This target is a sigma factor of the ECF family from the phage Myoviridae sp. ctzS633, and the sequence below may be only one domain of it. Sigma factors of this kind direct RNA polymerase to particular promoters. Every structure and every outcome on this page is computed, and nothing here has been measured at the bench.

Target sequence: MNIRTDFTAPEVEYFREQCNFTRQQRAIFDLRVSDHSIIEVCDLLHISEATVGREIQKIKHKIVRVL

The binder is an antibody Fv, a heavy-chain variable domain paired with a light-chain one. Residues are numbered sequentially along each chain as shown, not by an antibody numbering scheme.

Starting design: VH: QVQLVQSGAEVKKPGSSVKVSCKASGGSISRLVIGWVRQAPGQGLEWVGSVLSLFDMINYARKFQGRVTITADKSSNIAYMELTSLRFEDTAVYYCARLRVKKRSDDSDSDAQYLDVWGQGTTVTVSS VL: QSALTQPPSASGSPGQSVTISCTGTYNDVEYFKYVSWYQQHAGKVPKLMIFEDSKRASGVPDRFSGSKSGNTASLTVSGLQAEDEADYYCSSYEGGPYHVVFGGGTKLTVL

Structure prediction before any mutation:
């Protein structure tokens, strides 16, 4: 699954409003839906690939909860 | 409103495979968590596995690991469950159902889950 | 190694109340959270009755109620009617989200 390209604009706004992302999760989500690669996210936010991976799994779970 | 319609009854020999389909309407299969539940004659409900194709999340009950494959095809809006190496004890009605997952306000690891929309069931008979 | 235990049968007369129990076999309450209940008439598909321990599904009469205390969930059917005769299953998750477990089921007989 690739968060980058799988959602419509209304879905993206719905997830921003309903998923209760943390500040870090919101930043990761916003970059991923704006077509930034995992490496670009790591670089822009100054966090490790391991951290981005863990937070992406949490983001996915929060999205499932509002489907 | 989401509806799930399953393929027709199957009669299979031991050692063969069966693939049951579950077509969704009223929503995209890619946005649904589809669970598979079976019920042998005179027995209770037994979870087989689930899929959410949006994130390639697939889970199988340990009992079926290695014999079951659960997939979903976005273009046809159909989910599938394939069970291989069939045995007489695999004779059952196989249901697909939508699994809802809802967060309680304070508890991210203790989500509510429930099966709110059920397919009509597919009878699979394993007979020699 | 069932995680959820239900009595195999229960019975009551019309107009009475019957309670069906569902007990987790683990001491770990994480595995026994947010129980749902399903009704299945003979030869029919299961139907969701109760979710999130006590919330009624749409169209379910208020004489069906759910509760949970400690490691035991309960489905209570008050004002028992003939059409309540069915099998009832509790369900929860085991080992994390998207993993489902069912109780063994309870056959409710209306006398």
């Amino acid at each position: 699954m690739n968060i980058r390209t799988d959602f419509t604009a209304p879905e993206v706004e719905y997830f921003r409003e309903q998923c209760n992302f943390t500040r870090q999760q919101r930043a990761i989500f916003d970059l991923r839906v704006s077509d930034h690669s995992i490496i670009e996210v790591c670089d822009l936010l100054h966090i490790s690939e391991a951290t981005v991976g863990r937070e992406i799994q949490k983001i996915k779970h929060k999205i499932v909860r509002v489907l | 409103q989401v509806q799930l319609v399953q393929s027709g009854a199957e009669v299979k020999k031991p050692g063969s495979s069966v693939k049951v389909s579950c077509k969704a309407s009223g929503g995209s299969i890619s946005r649904l968590v589809i669970g598979w539940v079976r019920q042998a004659p005179g027995q209770g409900l037994e979870w087989v596995g689930s899929v959410l194709s949006l994130f390639d999340m697939i889970n199988y009950a340990r009992k079926f690991q290695g014999r079951v494959t659960i997939t979903a095809d976005k273009s046809s809006n159909i989910a599938y469950m394939e069970l291989t190496s069939l045995r007489f004890e695999d004779t059952a009605v196989y249901y697909c159902a939508r699994l809802r997952v809802k967060k309680r306000s304070d508890d991210s690891d203790s989500d509510a889950q429930y099966l709110d929309v059920w397919g009509q069931g597919t009878t699979v008979t394993v007979s020699s | 190694q069932s995680a959820l235990t239900q009595p195999p049968s229960a019975s009551g007369s019309p107009g009475q109340s019957v309670t069906i129990s569902c007990t987790g076999t683990y001491n770990d309450v994480e595995y026994f959270k947010y129980v749902s209940w399903y009704q299945q008439h003979a030869g029919k598909v299961p139907k969701l009755m109760i979710f999130e321990d006590s919330k009624r599904a749409s169209g379910v009469p208020d004489r069906f109620s759910g509760s949970k205390s400690g490691n035991t969930a309960s489905l209570t059917v008050s004002g028992l009617q003939a059409e309540d005769e069915a099998d009832y299953y509790c369900s929860s998750y085991e080992g994390g989200p998207y993993h489902v477990v069912f109780g063994g089921g309870t056959k409710l007989t209306v006398l």

The site combines residues near the start of the target with a helix near its end. Target F7, I63, V64 and L67 offer greasy surface, while target K60, H61, R65 and E11 surround it with charged and polar groups. In the starting model, heavy-chain CDR-H2 covers much of the greasy part: L52 rests on V64 and L67, L54 on F7, and F55 on M1, F7, K60, I63 and V64. Next to them, M57 lies against K60, and D56 hydrogen-bonds to the backbone of M1.

Heavy-chain R31, in CDR-H1, forms a salt bridge with target E11 and a hydrogen bond to the backbone of D6. In CDR-H3, V101 lies against V64, K103 sits along R65 despite their like charges, and D111 pairs with R65 and hydrogen-bonds to H61. The light chain contributes through CDR-L3, where Y98 hydrogen-bonds to H61 and covers H61 and V64, with P97 also against H61. This starting design is the first reference.

## Heavy-chain V101L

This variant replaces V101, in CDR-H3, with leucine. The substitution is predicted to be harmless, with computed binding about level, so the starting design stays the reference. V101 lies against target V64. L101 makes only light contact with H61, V64 and R65, and light-chain Y98 no longer rests on V64. The near-tie probably reflects how alike the two side chains are: both are greasy, and leucine is only slightly larger.

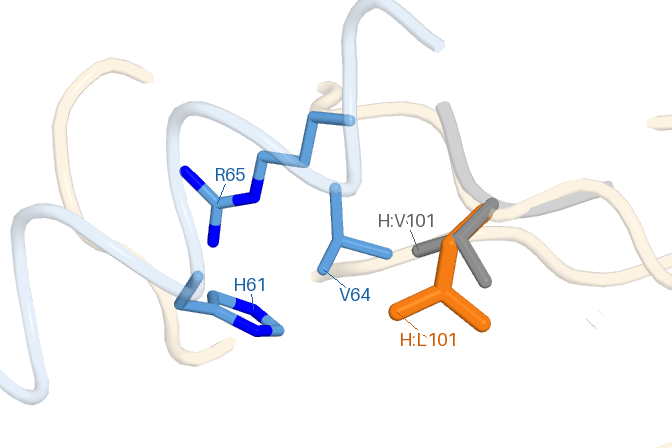
Heavy-chain V101L beside target H61, V64 and R65, with the old side chain in gray, the new one in orange and target residues in blue. Each close-up shows one of several predicted models, with close polar atoms joined by dashes; the text follows the consensus of the predictions, so the two can differ.

## Heavy-chain M57F with Q113L

One substitution here is in CDR-H2, M57F, and the other in CDR-H3, Q113L. Together they bring a predicted gain, and the variant becomes the reference. M57 touches only target K60, whereas F57 covers K60, H61 and V64. Residue 113 has no steady contact with the target either before or after. The wider contact of the aromatic ring is a likely reason for the gain, but this pair alone cannot rule out a share for Q113L.

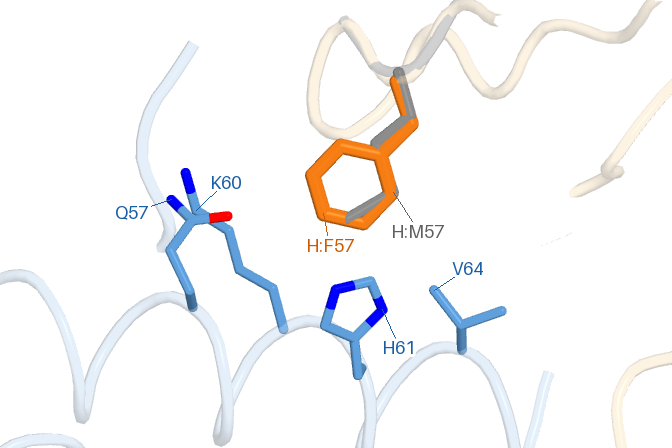
Heavy-chain M57F beside target Q57, K60, H61 and V64.

## Heavy-chain K103Y with light-chain Y98L

This variant changes both chains, with K103Y in CDR-H3 and Y98L in CDR-L3. The pair is predicted to destabilize the complex severely, and the reference is unchanged. In the reference, K103 runs along target R65, and light-chain Y98 both hydrogen-bonds to H61 and covers H61 and V64. The variant's binding pose is too uncertain for its new contacts to be read. Leucine cannot make tyrosine's hydrogen bond to H61, which may contribute, but the two substitutions are not separated.

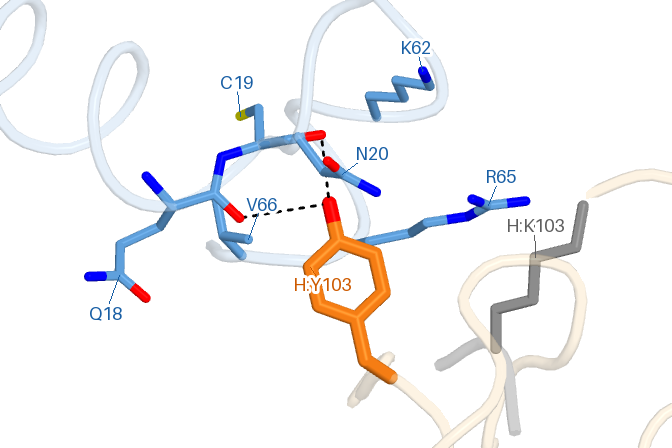
Heavy-chain K103Y beside target Q18, C19, N20, K62, R65 and V66.

## Heavy-chain R31K with D111W

Here R31K, in CDR-H1, is combined with D111W, in CDR-H3. The predicted effect is strongly negative, and the reference stays in place. R31 pairs with target E11 and hydrogen-bonds to the backbone of D6, while D111 forms a salt bridge with R65. The model of the variant gives no dependable placement. Lysine keeps the positive charge at 31, but tryptophan removes the negative charge facing R65, so the second change is the more drastic chemically. Which one does the damage remains open.

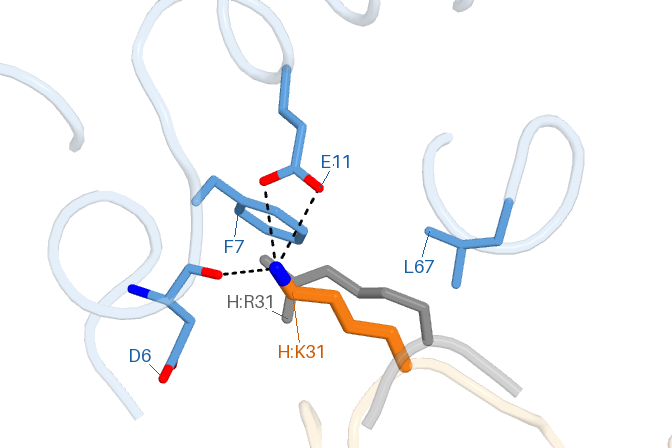
Heavy-chain R31K beside target D6, F7, E11 and L67.

## Heavy-chain L54R with V101I

L54R falls in CDR-H2 and V101I in CDR-H3. Computed binding goes down by a large margin, and the reference is kept. L54 rests on target F7 and V101 on V64, and the variant has no reliable pose to compare with them. Putting a charged arginine where a greasy side chain meets F7 is a plausible cause, since V101I stays greasy, but the pair was tried only together.

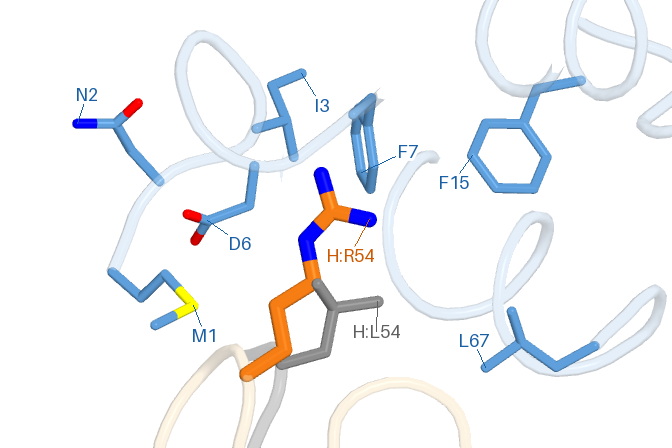
Heavy-chain L54R, laid onto the earlier design's pose, beside target M1, N2, I3, D6, F7, F15 and L67.

## Heavy-chain L54W with D111Q

This variant carries L54W in CDR-H2 and D111Q in CDR-H3. It comes with a large predicted loss, and the reference does not change. The contacts at stake are L54 against target F7 and the salt bridge from D111 to R65; the modelled variant is too unsettled to show what replaces them. Glutamine is polar but uncharged, so it cannot keep that salt bridge. Tryptophan is also much bulkier than leucine, and the result cannot be assigned to either position.

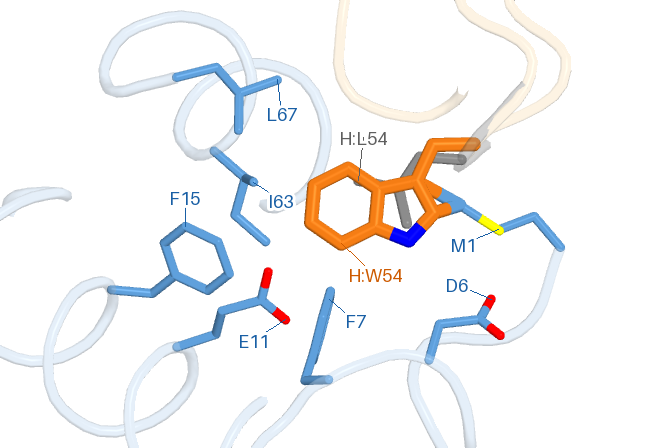
Heavy-chain L54W beside target M1, D6, F7, E11, F15, I63 and L67.

## Heavy-chain F57Q

A single substitution in CDR-H2 turns F57 into glutamine. It is predicted to be harmful, though the model still finds a pose, and the reference holds. F57 covers target K60, H61 and V64, while Q57 only grazes V64. Light-chain Y98 also loses its hydrogen bond and its packing on H61. Heavy-chain L52 picks up V64 and D111 gains a hydrogen bond to H61, which evidently does not compensate. A polar, non-aromatic side chain seems a poor substitute for the ring here.

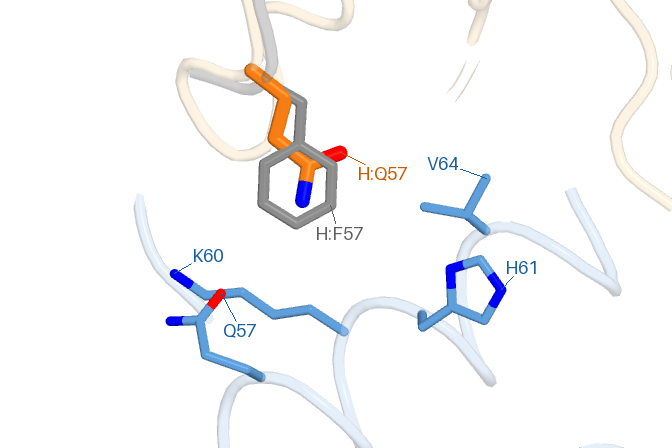
Heavy-chain F57Q beside target Q57, K60, H61 and V64.

## Heavy-chain L52P with D56L

Both substitutions, L52P and D56L, lie in CDR-H2. The variant is predicted to destabilize the complex badly, so the reference remains. In that reference L52 rests on target L67, while D56 makes only slight contact with M1. No trustworthy pose emerges for the variant. Proline is smaller than leucine and may cover L67 less well, but the contacts cannot say how much each change matters.

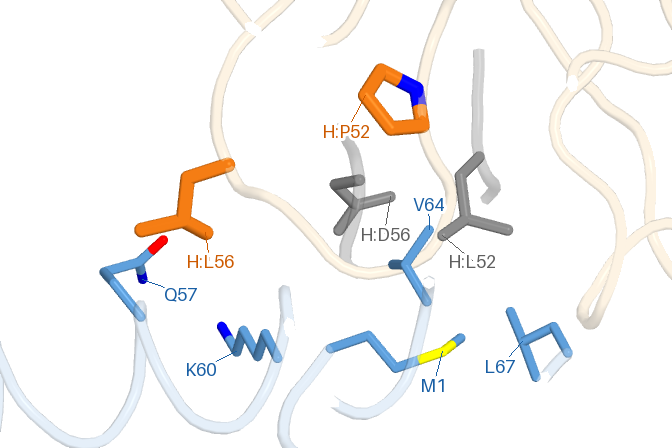
Heavy-chain L52P and D56L, laid onto the earlier design's pose, beside target M1, Q57, K60, V64 and L67.

## Heavy-chain R31S with light-chain Y98K

R31S alters CDR-H1 and Y98K alters CDR-L3. The outcome is a severe predicted loss, and the reference carries on. R31 holds target E11 through a salt bridge and also bonds to the backbone of D6; light-chain Y98 hydrogen-bonds to H61 and covers H61 and V64. The variant's placement is not clear enough to read. Serine has no charge to offer E11, and lysine has no aromatic ring, so both sites plausibly suffer, in unknown proportion.

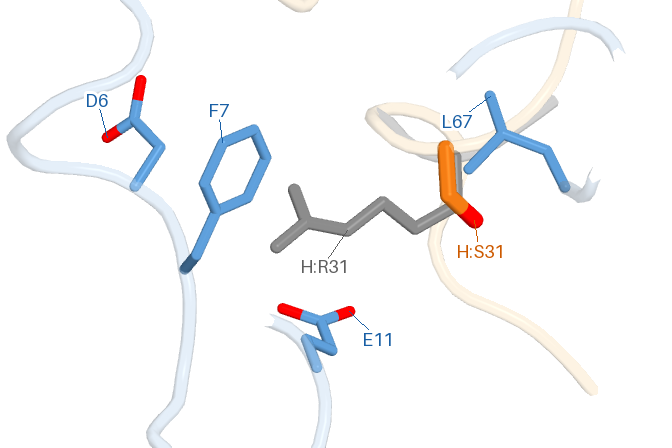
Heavy-chain R31S, laid onto the earlier design's pose, beside target D6, F7, E11 and L67.

## Heavy-chain F55R with V101P

This variant joins F55R, in CDR-H2, to V101P, in CDR-H3. Computed binding falls steeply, leaving the reference as it was. F55 has the broadest greasy contact in the interface, touching target I3, F7, K60, I63 and V64, while V101 touches V64. The model does not settle on a pose for the variant. Arginine would bring a positive charge close to K60 in place of an aromatic ring, a likely handicap, although V101P may also contribute.

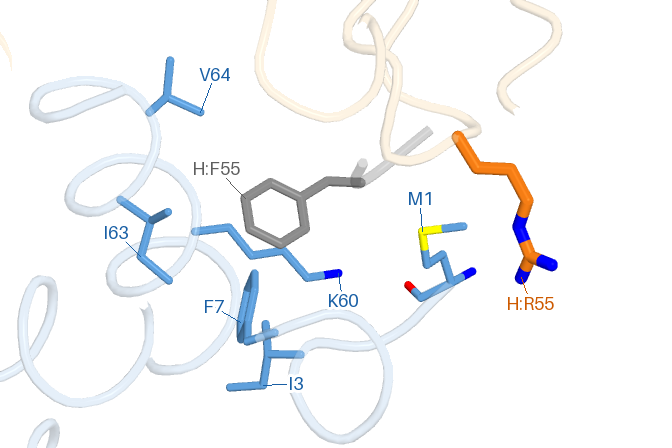
Heavy-chain F55R, laid onto the earlier design's pose, beside target M1, I3, F7, K60, I63 and V64.

## Heavy-chain F57S with D111S

Two serines are introduced, F57S in CDR-H2 and D111S in CDR-H3. The predicted effect is strongly negative, and the reference is retained. F57 covers target K60, H61 and V64, and D111 pairs with R65, but the variant yields no dependable pose. Serine is small and uncharged, so it can replace neither the ring nor the salt bridge. The shares of the two losses are not resolved.

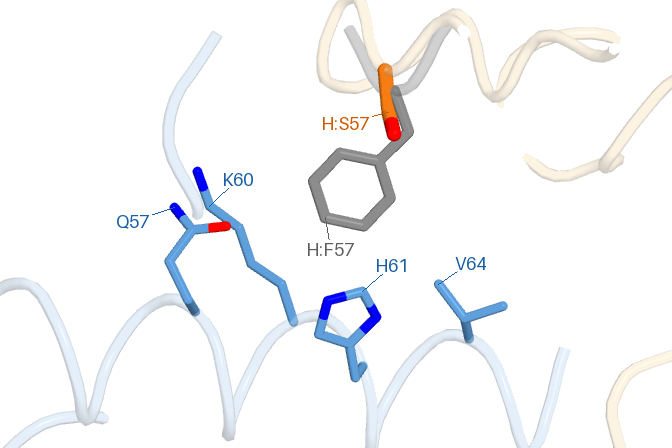
Heavy-chain F57S, laid onto the earlier design's pose, beside target Q57, K60, H61 and V64.

## Heavy-chain F57M

This variant returns position 57 in CDR-H2 to methionine while keeping L113. It is predicted to be harmful, and the reference stands. F57 touches target K60, H61 and V64; M57 keeps only K60. Because L113 is present on both sides of the comparison, this isolates position 57 and supports F57 as a source of the gain seen with M57F and Q113L. Methionine is greasy but has no ring, which may be why it covers less.

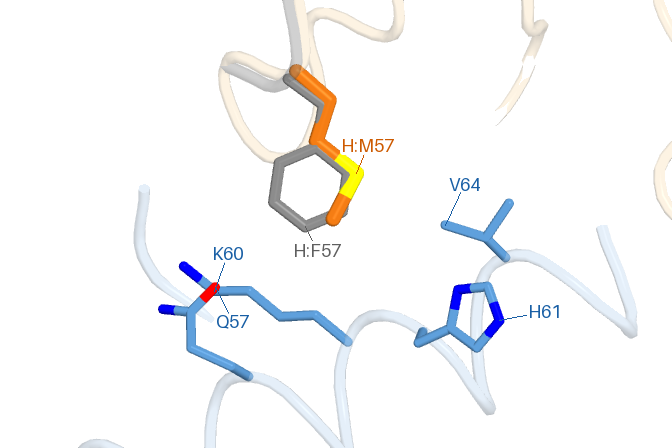
Heavy-chain F57M beside target Q57, K60, H61 and V64.

## Heavy-chain K102R

K102R exchanges one positively charged side chain in CDR-H3 for another. The substitution is predicted to be helpful, and the variant becomes the new reference. K102 hydrogen-bonds to the backbone of target R65. R102 keeps that bond and adds one to the backbone of L67, where nearby heavy-chain R100 also gains a hydrogen bond. Arginine's larger side chain, with more hydrogen-bonding groups, probably accounts for the extra reach.

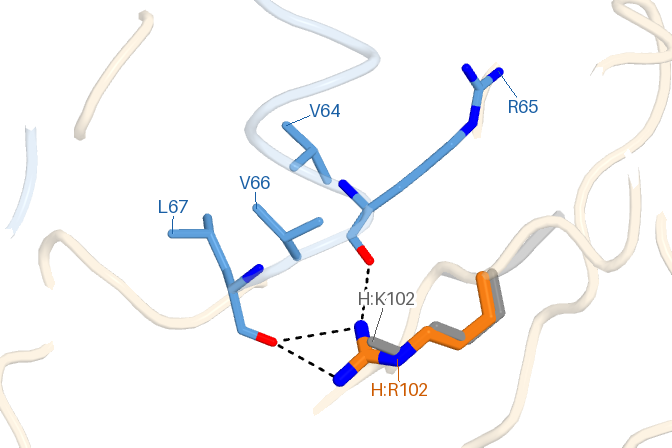
Heavy-chain K102R beside target V64, R65, V66 and L67.

## Heavy-chain F57I

Position 57 in CDR-H2 changes again, this time to isoleucine. A predicted loss follows, and the reference keeps R102 and F57. F57's contacts with target K60, H61 and V64 disappear, and I57 holds nothing steadily. Elsewhere on the heavy chain, R31 gains contact with F7, L52 with V64, and D111 a hydrogen bond to H61, yet the balance is still unfavorable. Isoleucine is greasy too, so greasiness alone does not appear to be enough; the aromatic ring seems to matter.

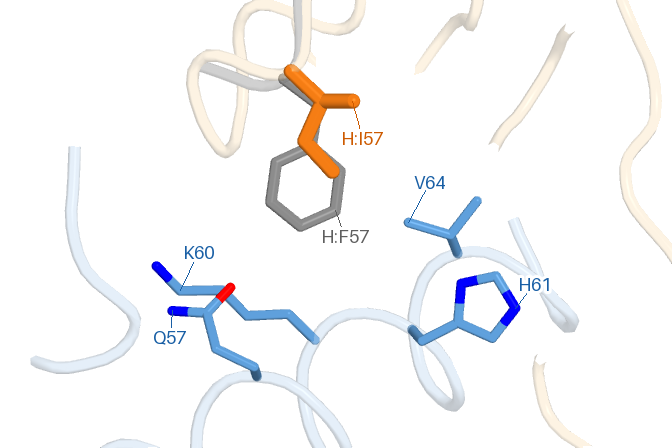
Heavy-chain F57I beside target Q57, K60, H61 and V64.

## Heavy-chain S28P with R104P

Prolines enter at two places, S28P in CDR-H1 and R104P in CDR-H3. The pair is predicted to stabilize the complex, and the variant takes over as the reference. Neither position has a steady contact with the target before or after, so the interface does not explain the gain. Nor can it be divided between the two substitutions.

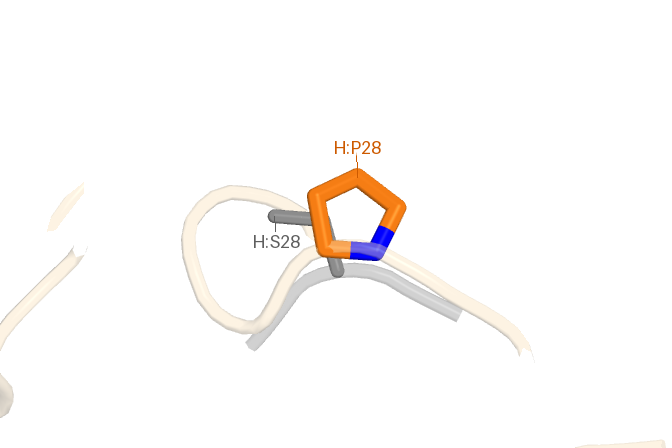
Heavy-chain S28P, with no target residue close enough to be drawn.

## Heavy-chain R100L

R100L swaps a charged side chain in CDR-H3 for a greasy one. It is predicted to be neutral, near enough, and the reference is not replaced. In the current reference R100 only brushes target L67, and L100 does the same. With so little contact on either side, the charge at this position appears to count for little.

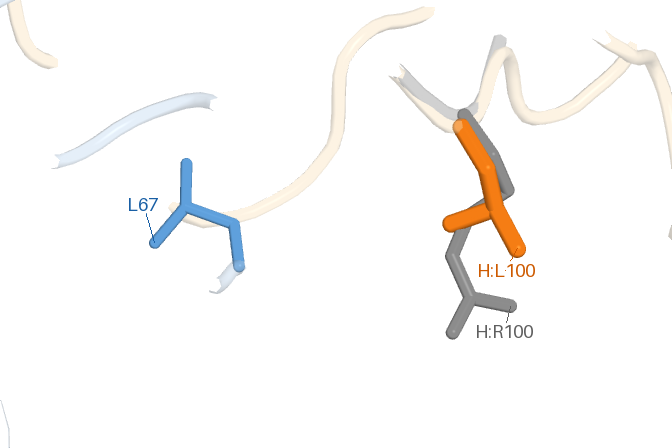
Heavy-chain R100L beside target L67.

## Heavy-chain L52A with F55N

L52A and F55N both fall in CDR-H2. Together they bring a large predicted loss, and the reference is unchanged. L52 rests on target L67, and F55 spans I3, F7, K60, I63 and V64; the variant has no pose firm enough to show what remains. Alanine is smaller than leucine, and asparagine is polar and lacks a ring, so greasy cover probably shrinks at both positions. Their separate effects are unknown.

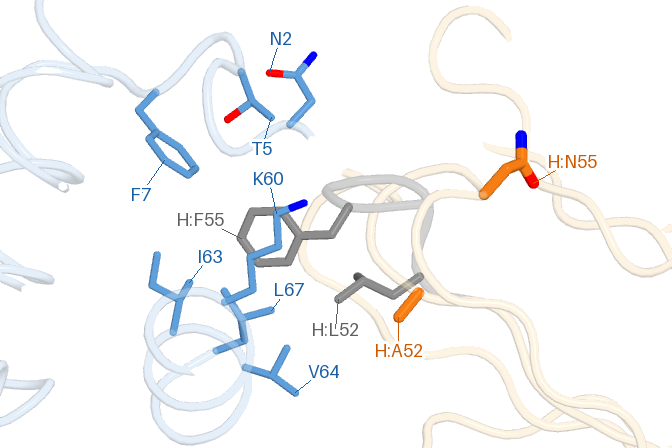
Heavy-chain F55N and L52A, laid onto the earlier design's pose, beside target N2, T5, F7, K60, I63, V64 and L67.

## Heavy-chain K103A

K103A trims a long, positively charged side chain in CDR-H3 to a small one. Computed binding barely moves, and the reference keeps K103. K103 rests along target R65, and A103 still touches it, while heavy-chain L52 gains contact with V64. Lysine's charge seems dispensable here, as might be expected beside a target residue of the same charge.

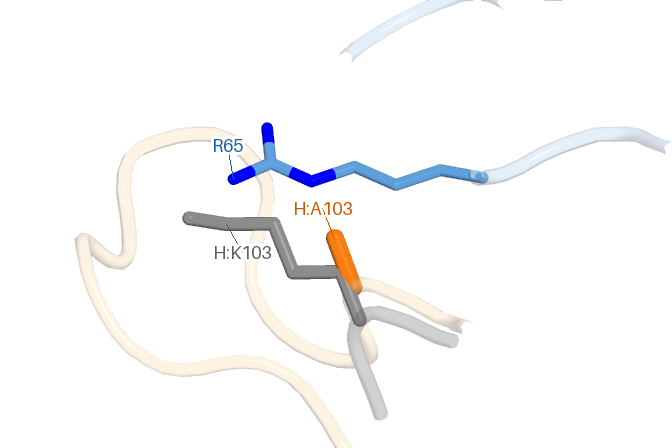
Heavy-chain K103A beside target R65.

## The overall best

The best design is the reference that emerged from S28P with R104P. It carries heavy-chain S28P, M57F, K102R, R104P and Q113L, its light chain is unchanged, and it is predicted to bind far better than the starting design.

Final design: VH: QVQLVQSGAEVKKPGSSVKVSCKASGGPISRLVIGWVRQAPGQGLEWVGSVLSLFDFINYARKFQGRVTITADKSSNIAYMELTSLRFEDTAVYYCARLRVRKPSDDSDSDALYLDVWGQGTTVTVSS VL: QSALTQPPSASGSPGQSVTISCTGTYNDVEYFKYVSWYQQHAGKVPKLMIFEDSKRASGVPDRFSGSKSGNTASLTVSGLQAEDEADYYCSSYEGGPYHVVFGGGTKLTVL

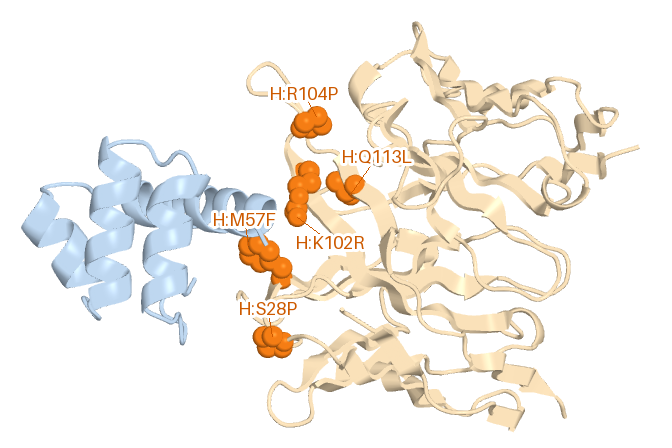
The whole final complex, with the target in pale blue, the binder in pale orange and the side chains that differ from the start as orange spheres.

## What this target wants from a binder

The predictions favor a greasy, partly aromatic CDR-H2 set against target F7, I63, V64 and L67. Heavy-chain position 57 is the best-supported case: phenylalanine covers K60, H61 and V64, and methionine, glutamine and isoleucine each do worse on their own. F55, L52 and L54 look worth keeping as large greasy side chains, but every change to them was made alongside another, so that advice is more tentative.

Around this core, the predictions favor matched charges and hydrogen bonds: R31 toward E11 and the D6 backbone, D111 toward R65, and light-chain Y98 toward H61. Changes at these positions always accompany large predicted losses, but always in pairs. Arginine at 102, reaching the backbone of R65 and L67, is supported by a substitution made alone.

Positions 100, 101 and 103 tolerate at least one change each, to leucine, leucine and alanine respectively. The clearest thing to avoid is giving up the aromatic ring at 57. It also seems prudent not to put charged or polar groups into the greasy core, or to remove the charge that faces R65. The prolines at 28 and 104 come with a predicted gain that the contacts leave unexplained, so they are better kept as a pair than turned into a rule.